# Design review: a nanobody against a PqqD family chaperone

The target was a PqqD family peptide modification chaperone from an unclassified Brachybacterium.

Target sequence: MTRLRLARIVREVDGDDLWIGAVPHGPILHVEGAGAMVLAVLEGRDPLTVTDPAVGALREAPLPAPGDRPVLTAAQIVDALAADIPDLPEEADASIRDFLAQLRAAGILEVLVEADGGRA

Starting nanobody, numbered sequentially rather than by an antibody scheme: QVQLQESGGGLVMTGGSLRLSCAVSGRIPSNAILAWFRQAPGKEREFVSGMTWTGWLSYSADSVKDRFTISRDKTKNTVYLQMNSLKPEDTAVYYCAARTSDSGPLSTDESDYDYWGQGTQVTVSS

Here is the predicted structure of the unmutated complex.
């Protein structure tokens, strides 16, 4: 099982816009839709709190320190979203896994290898 | 195989708006990346804007990110480029491109894109 954690990134919330980028070199990406909920899970936050319903905008939250960032498998991320979203569509698993691969390719996520071999 | 067909180009005045469409046919993997490139006369082709097929990530060249928005219509397999506040320097042939191979990095390099449309001309006049 591939284990994932947020790498060193910058993140900015500007009204309804969520921007992320890998440090020191990476594209600045606009995160939209359910991607913001996946990012919240990667940050150890409740995905249902990504928007502030009183304002109708994305909720600001500090990035956790590197040592506080959860280490998750894709399956754990999917399960976290399924627990909070009762009508999660069947294709959501594939979409989440593709999104995680895209974040990994952009340097947003790092892969962790366990001491016992680290095979994915 | 994937086929891409652009439409919506034309002549528009400075400050105007135009929406380009890219009809996508064939089998599109869920990890595909769709992008717009453009080529002005005498210039090399350059990245404009790109997005993941799911629509959860997008990225744009600095020169257009405040004026151009990439989007898709899931029901029509169509990708759009909304171009606002057009300037004469936006005059170019605009190409739709797709990367359907591995989930590589989100790239502005045209060599990372496997499929290309024929292009549509956008001309911005004074």
């Amino acid at each position: 099982m591939t284990r994932l954690r947020l790498a060193r990134i910058v993140r900015e919330v500007d009204g309804d816009d969520l921007w992320i980028g890998a440090v020191p070199h990476g594209p600045i990406l606009h995160v939209e839709g359910a991607g913001a909920m996946v990012l919240a899970v990667l940050e150890g936050r409740d995905p249902l709190t990504v928007t502030d319903p009183a304002v109708g905008a994305l909720r600001e939250a500090p990035l956790p320190a590197p040592g506080d960032r959860p280490v998750l498998t894709a399956a754990q991320i999917v399960d976290a979203l399924a627990a909070d979203i009762p009508d999660l569509p069947e294709e959501a698993d594939a979409s989440i896994r593709d999104f995680l691969a895209q974040l990994r390719a952009a340097g947003i996520l790092e892969v962790l290898v366990e001491a016992d071999g680290g095979r994915a | 195989q994937v086929q891409l067909q652009e439409s919506g180009g034309g002549l528009v005045m400075t400050g105007g708006s135009l929406r380009l469409s890219c009809a996508v046919s064939g089998r599109i993997p869920s990890n595909a990346i769709l992008a717009w490139f453009r080529q002005a006369p005498g210039k090399e082709r350059e990245f404009v804007s790109g997005m993941t097929w799911t629509g959860w990530l997008s990225y744009s060249a600095d020169s257009v990110k405040d004026r151009f928005t990439i989007s898709r219509d899931k029901t029509k397999n169509t990708v759009y480029l909304q171009m606002n506040s057009l300037k004469p320097e936006d005059t170019a042939v605009y190409y739709c491109a797709a990367r359907t191979s591995d989930s590589g990095p989100l790239s502005t390099d045209e060599s990372d894109y496997d499929y290309w449309g024929q292009g549509t001309q956008v001309t911005v006049s004074s």

None of these binders was made or assayed; all structures and effects on binding are computed predictions.

## 1. T to V at position 52

This mutant was built from the starting nanobody, the initial parent sequence, and was predicted to be by far the weaker binder. In CDR2, T52 had rested against target Q102; with valine, the complex could not be modelled reliably. Valine resembles threonine in size but has a methyl in place of the hydroxyl, suggesting that the polar group mattered here.

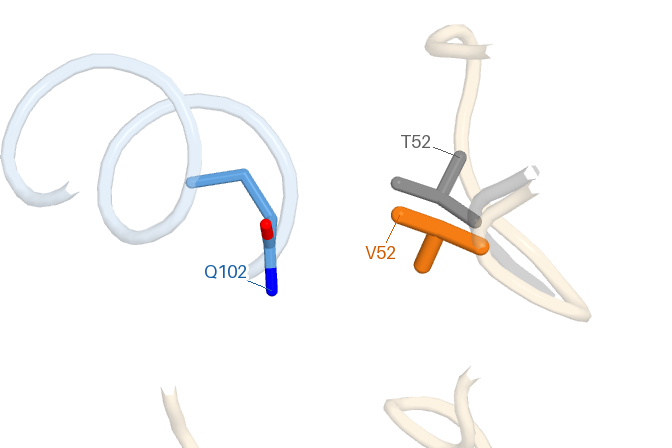
T to V at position 52 beside target Q102, with the old side chain gray, the new one orange and the target residue blue. Each close-up shows one of several predicted models, with close polar atoms joined by dashes; the text counts only contacts that most of the models share.

## 2. T to N at position 54

In this mutant, predicted binding was about as strong as in the parent sequence, which was retained. Either residue at this CDR2 position only grazed target S95. Elsewhere, target Q102 exchanged its contact with binder T52 for packing with L57 and a backbone hydrogen bond with L106. Binder S30 lost its hydrogen bond to target D98, and L57 lost target L103. These shifts may have offset one another.

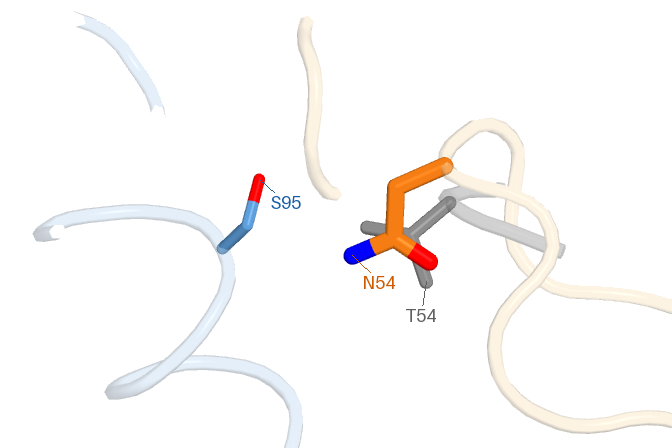
T to N at position 54, with target S95.

## 3. P to L at position 105

This mutant was expected to bind about as well as the parent sequence and was not carried forward. In CDR3, leucine lay against target A105 just as proline had. Apparently the proline ring was dispensable, and a larger hydrophobic side chain offered no advantage.

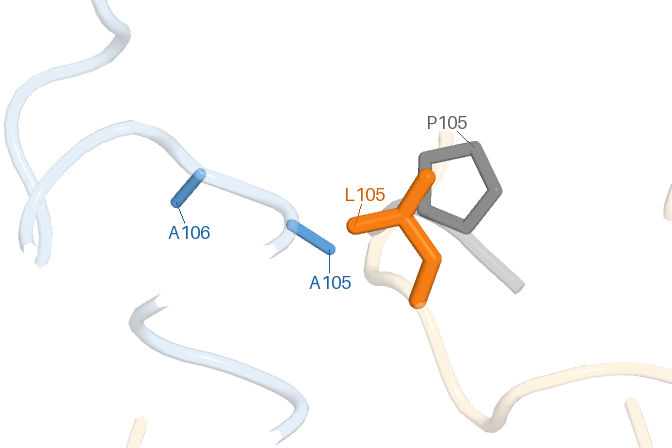
P to L at position 105 near target A105 and A106, with the old binder superimposed on the new pose.

## 4. S to Y at position 58

Derived from the same parent sequence, this mutant was a much weaker binder in the prediction. S58 in CDR2 had formed a backbone-to-backbone hydrogen bond with H30 on a target strand, whereas the mutant had no dependable binding pose. Although that bond did not involve the side chain, a bulkier residue may have disturbed the close approach it required.

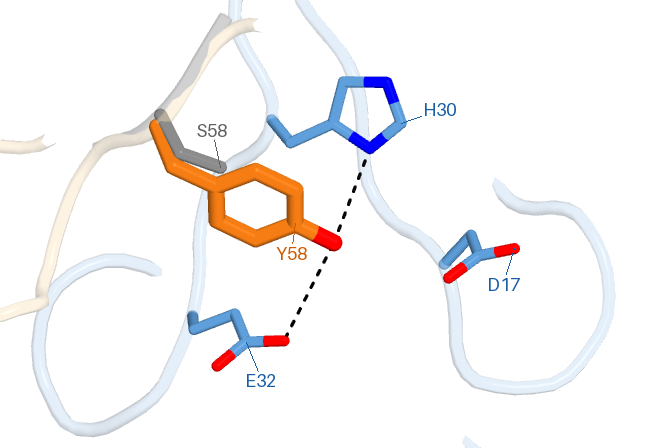
S to Y at position 58, with target D17, H30 and E32.

## 5. W to V at position 56

With this edit, modelled binding was far weaker than in the parent sequence. W56 in CDR2 had nestled against the target's helical residues A34, G35, S95, I96 and F99, while its backbone hydrogen-bonded to that of target E32. The mutant could not be placed with confidence. A small, branched side chain probably could not cover this largely nonpolar patch.

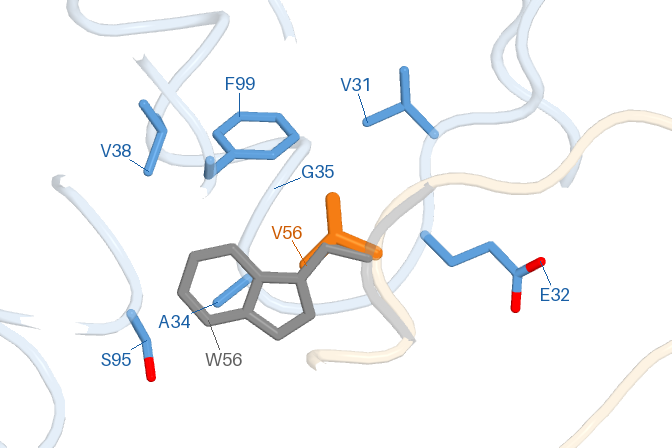
W to V at position 56, with the mutant superimposed on the earlier pose near target residues including E32, A34, G35, S95 and F99.

## 6. W to F at position 56

This mutant was predicted to hold the target about as well as the parent sequence, so tryptophan stayed. F56 preserved the backbone bond to target E32 and met the same helical patch. Binder S58 gained contact with target E32, and binder G104 and L106 gained backbone hydrogen bonds to target Q102, while binder S30 and N31 lost target D98. Taken with the valine result, this suggested that the patch needed a broad aromatic side chain, though not necessarily an indole.

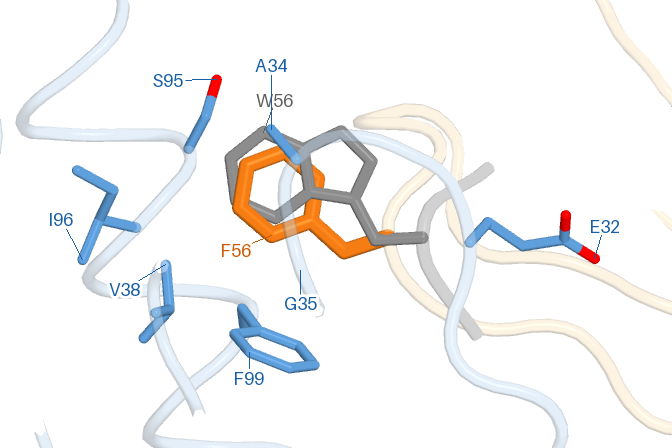
W to F at position 56, with target E32, A34, G35, V38, S95, I96 and F99.

## 7. S to T at position 58

This mutant came from the still unedited parent sequence and was computed to be the weaker binder. Serine had supported backbone pairing with target H30, but threonine gave no trustworthy pose. Keeping a hydroxyl was therefore insufficient. As with tyrosine, added bulk may have interfered with the pairing.

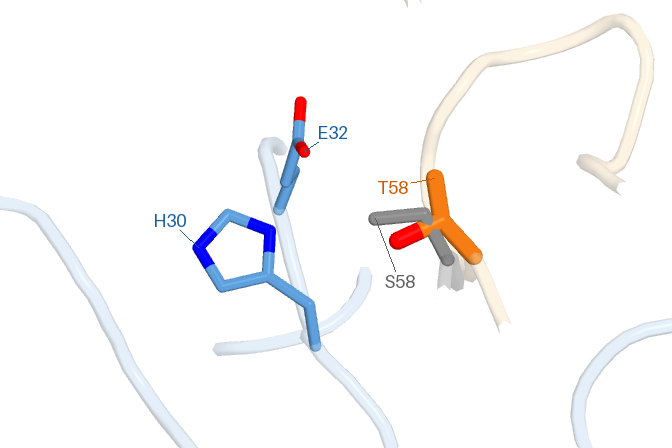
S to T at position 58, with target H30 and E32.

## 8. P to D at position 105

In this mutant, predicted binding was far stronger than in the parent sequence, and D105 was carried forward. Aspartate only brushed target A105, which proline had sat against, but neighbouring binder L106 gained packing with target Q102.

These contacts did not fully explain so large a gain. Since leucine had made little difference, removing proline was unlikely to be the whole cause. A short, charged side chain may have suited this lightly contacting position and let CDR3 settle more favorably.

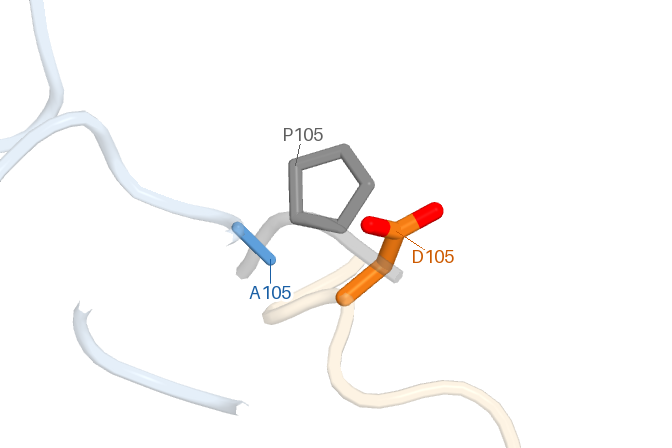
P to D at position 105, with target A105.

## 9. L to M at position 106

This mutant was expected to bind less tightly than the parent sequence, which now contained D105. L106 in CDR3 had bridged L29 on the target's strand and Q102 on its helix, whereas methionine kept only L29. Both side chains are hydrophobic, so leucine's branched shape was probably the better fit between them.

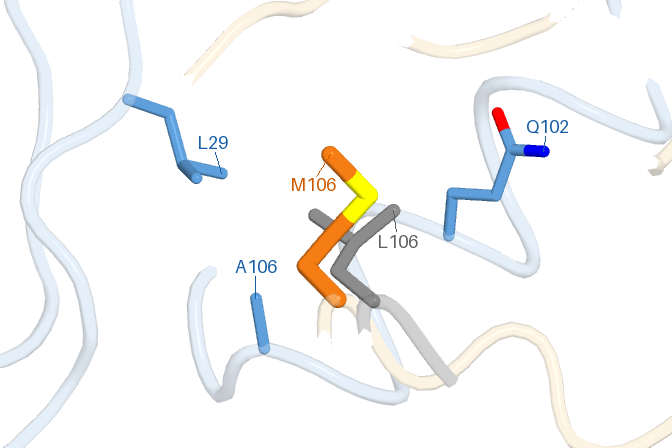
L to M at position 106, with target L29, Q102 and A106.

## 10. G to A at position 104

Built on the D105 parent sequence, this mutant was predicted to be the stronger binder, and A104 was carried forward too. G104 in CDR3 had only skimmed target A101, Q102 and A105, while alanine packed against A101 and Q102. A backbone hydrogen bond between binder N31 and target D98 was lost. The added methyl plausibly filled a shallow space along the helix, and it may also have made the loop less flexible.

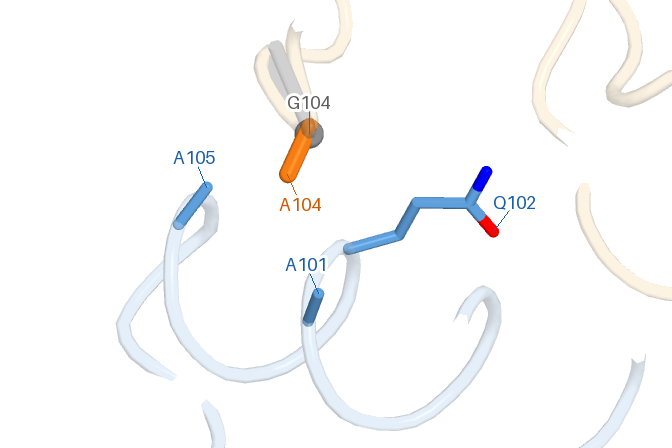
G to A at position 104, with target A101, Q102 and A105.

## 11. S to Y at position 30

With this edit, computed binding was weaker than in the parent sequence, now carrying A104 and D105. S30 in CDR1 had hydrogen-bonded to target D98; tyrosine instead lay against target A94 and D98. The ring's packing apparently did not compensate for losing a hydrogen bond to that acidic residue.

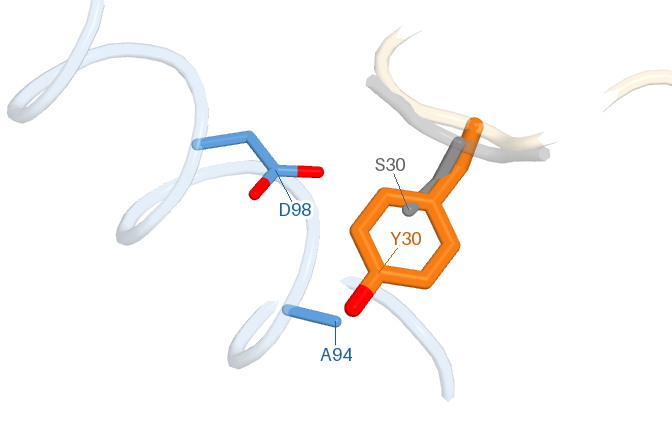
S to Y at position 30, with target A94 and D98.

## 12. L to F at position 106

This mutant was predicted to bind much less tightly than the parent sequence. Like methionine, phenylalanine retained target L29 but lost leucine's contact with target Q102. New packing between binder T54 and target S95 did not make up the difference. The flat, rigid ring was presumably a poor match for the space between strand and helix.

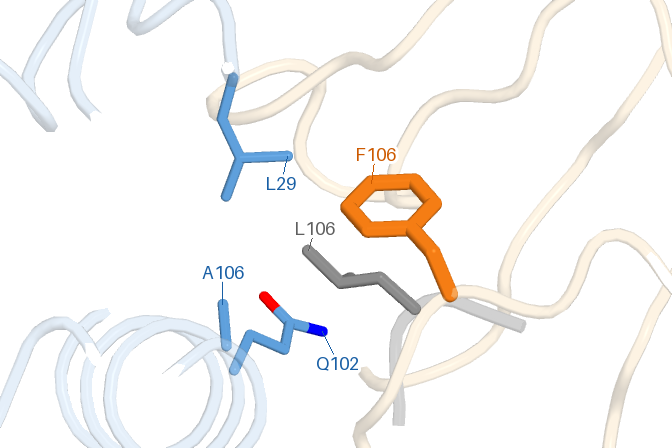
L to F at position 106, with target L29, Q102 and A106.

## 13. N to K at position 31

Made from the same parent sequence, this mutant was modelled as a far weaker binder. Both asparagine and lysine at this CDR1 position leaned against target D98, so the contacts did not explain the drop. Lysine beside aspartate might suggest a salt bridge, but none appeared.

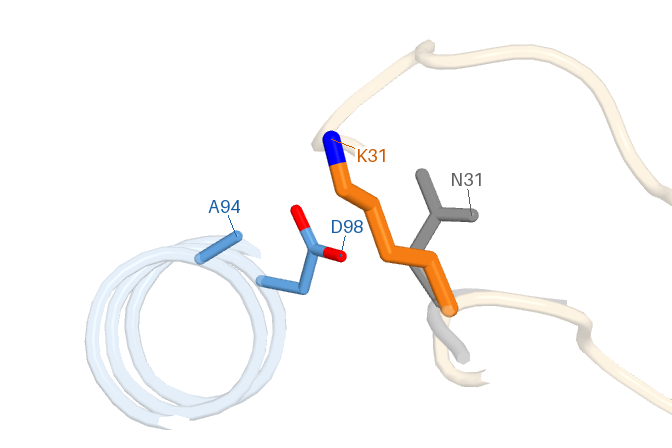
N to K at position 31 near target A94 and D98, with the old binder superimposed on the new pose.

## 14. L to I at position 106

In this mutant, expected binding was far weaker than in the parent sequence. Leucine had reached target L29 and Q102, but isoleucine made no consistent contact with the target, although binder Y59 picked up target P27. Branching closer to the backbone likely spoiled the fit. Every replacement tried here lost Q102, pointing to a need for shape as well as hydrophobicity.

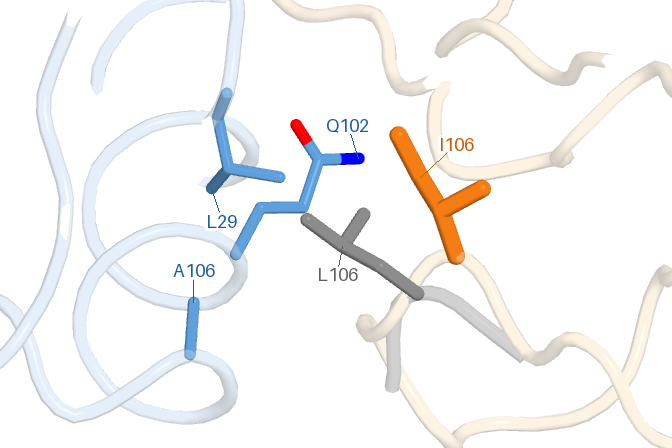
L to I at position 106, with target L29, Q102 and A106.

## 15. T to V at position 52

This mutant, now carrying A104 and D105, was predicted to bind less tightly than the parent sequence. T52 had only a glancing contact with target Q102 in this background, and valine packed against it more fully. Closer nonpolar contact thus brought no benefit, again suggesting a role for the hydroxyl. The penalty was milder than in the starting nanobody, perhaps because the edited CDR3 helped hold the pose.

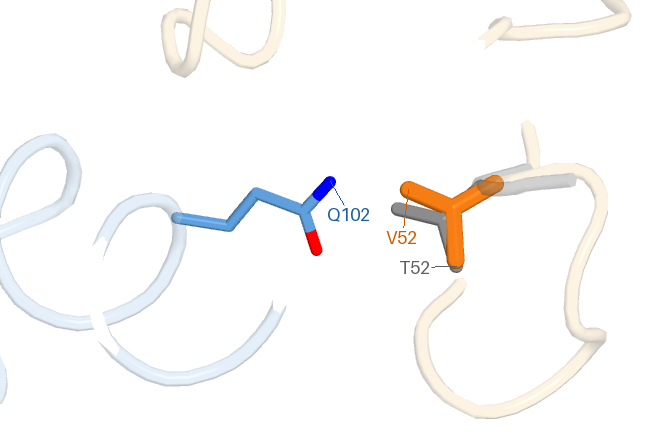
T to V at position 52, with target Q102.

## The best design and what the target favored

The best design combined P to D at position 105 with G to A at position 104. It was predicted to bind far better than the starting nanobody, and its interface was modelled with confidence.

Final sequence: QVQLQESGGGLVMTGGSLRLSCAVSGRIPSNAILAWFRQAPGKEREFVSGMTWTGWLSYSADSVKDRFTISRDKTKNTVYLQMNSLKPEDTAVYYCAARTSDSADLSTDESDYDYWGQGTQVTVSS

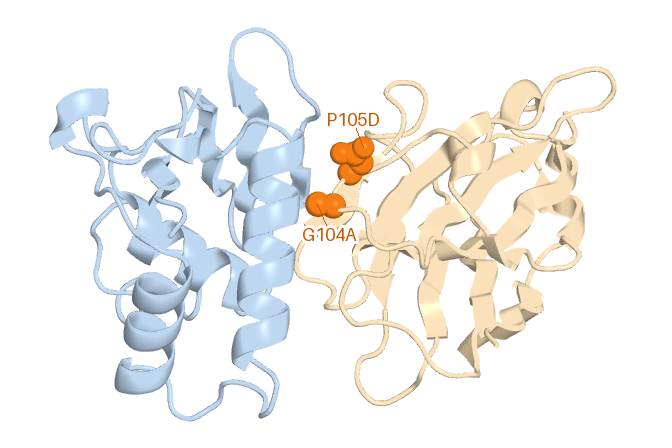
The whole final complex, with the target pale blue, the binder pale orange and the side chains that differ from the start as orange spheres.

The predictions favored a binder anchored by CDR2. Position 56 needed an aromatic residue, W or F, against the target's helical patch around G35 and F99. Binder L57 covered target L29, V31, F99 and L103, and binder Y59 also met L29, though neither position was varied. Small serine was preferred at 58, where the backbone paired with target H30, and polar threonine at 52, while position 54 tolerated asparagine.

Along the target helix, the predictions favored the short polar residues S30 and N31 in CDR1, facing target D98. In CDR3 they favored alanine at 104, aspartate at 105, and leucine at 106 to span target L29 and Q102. They argued against valine at 52 or 56, extra bulk at 58, tyrosine at 30, lysine at 31, and exchanging L106 for M, F or I, however conservative those edits might look.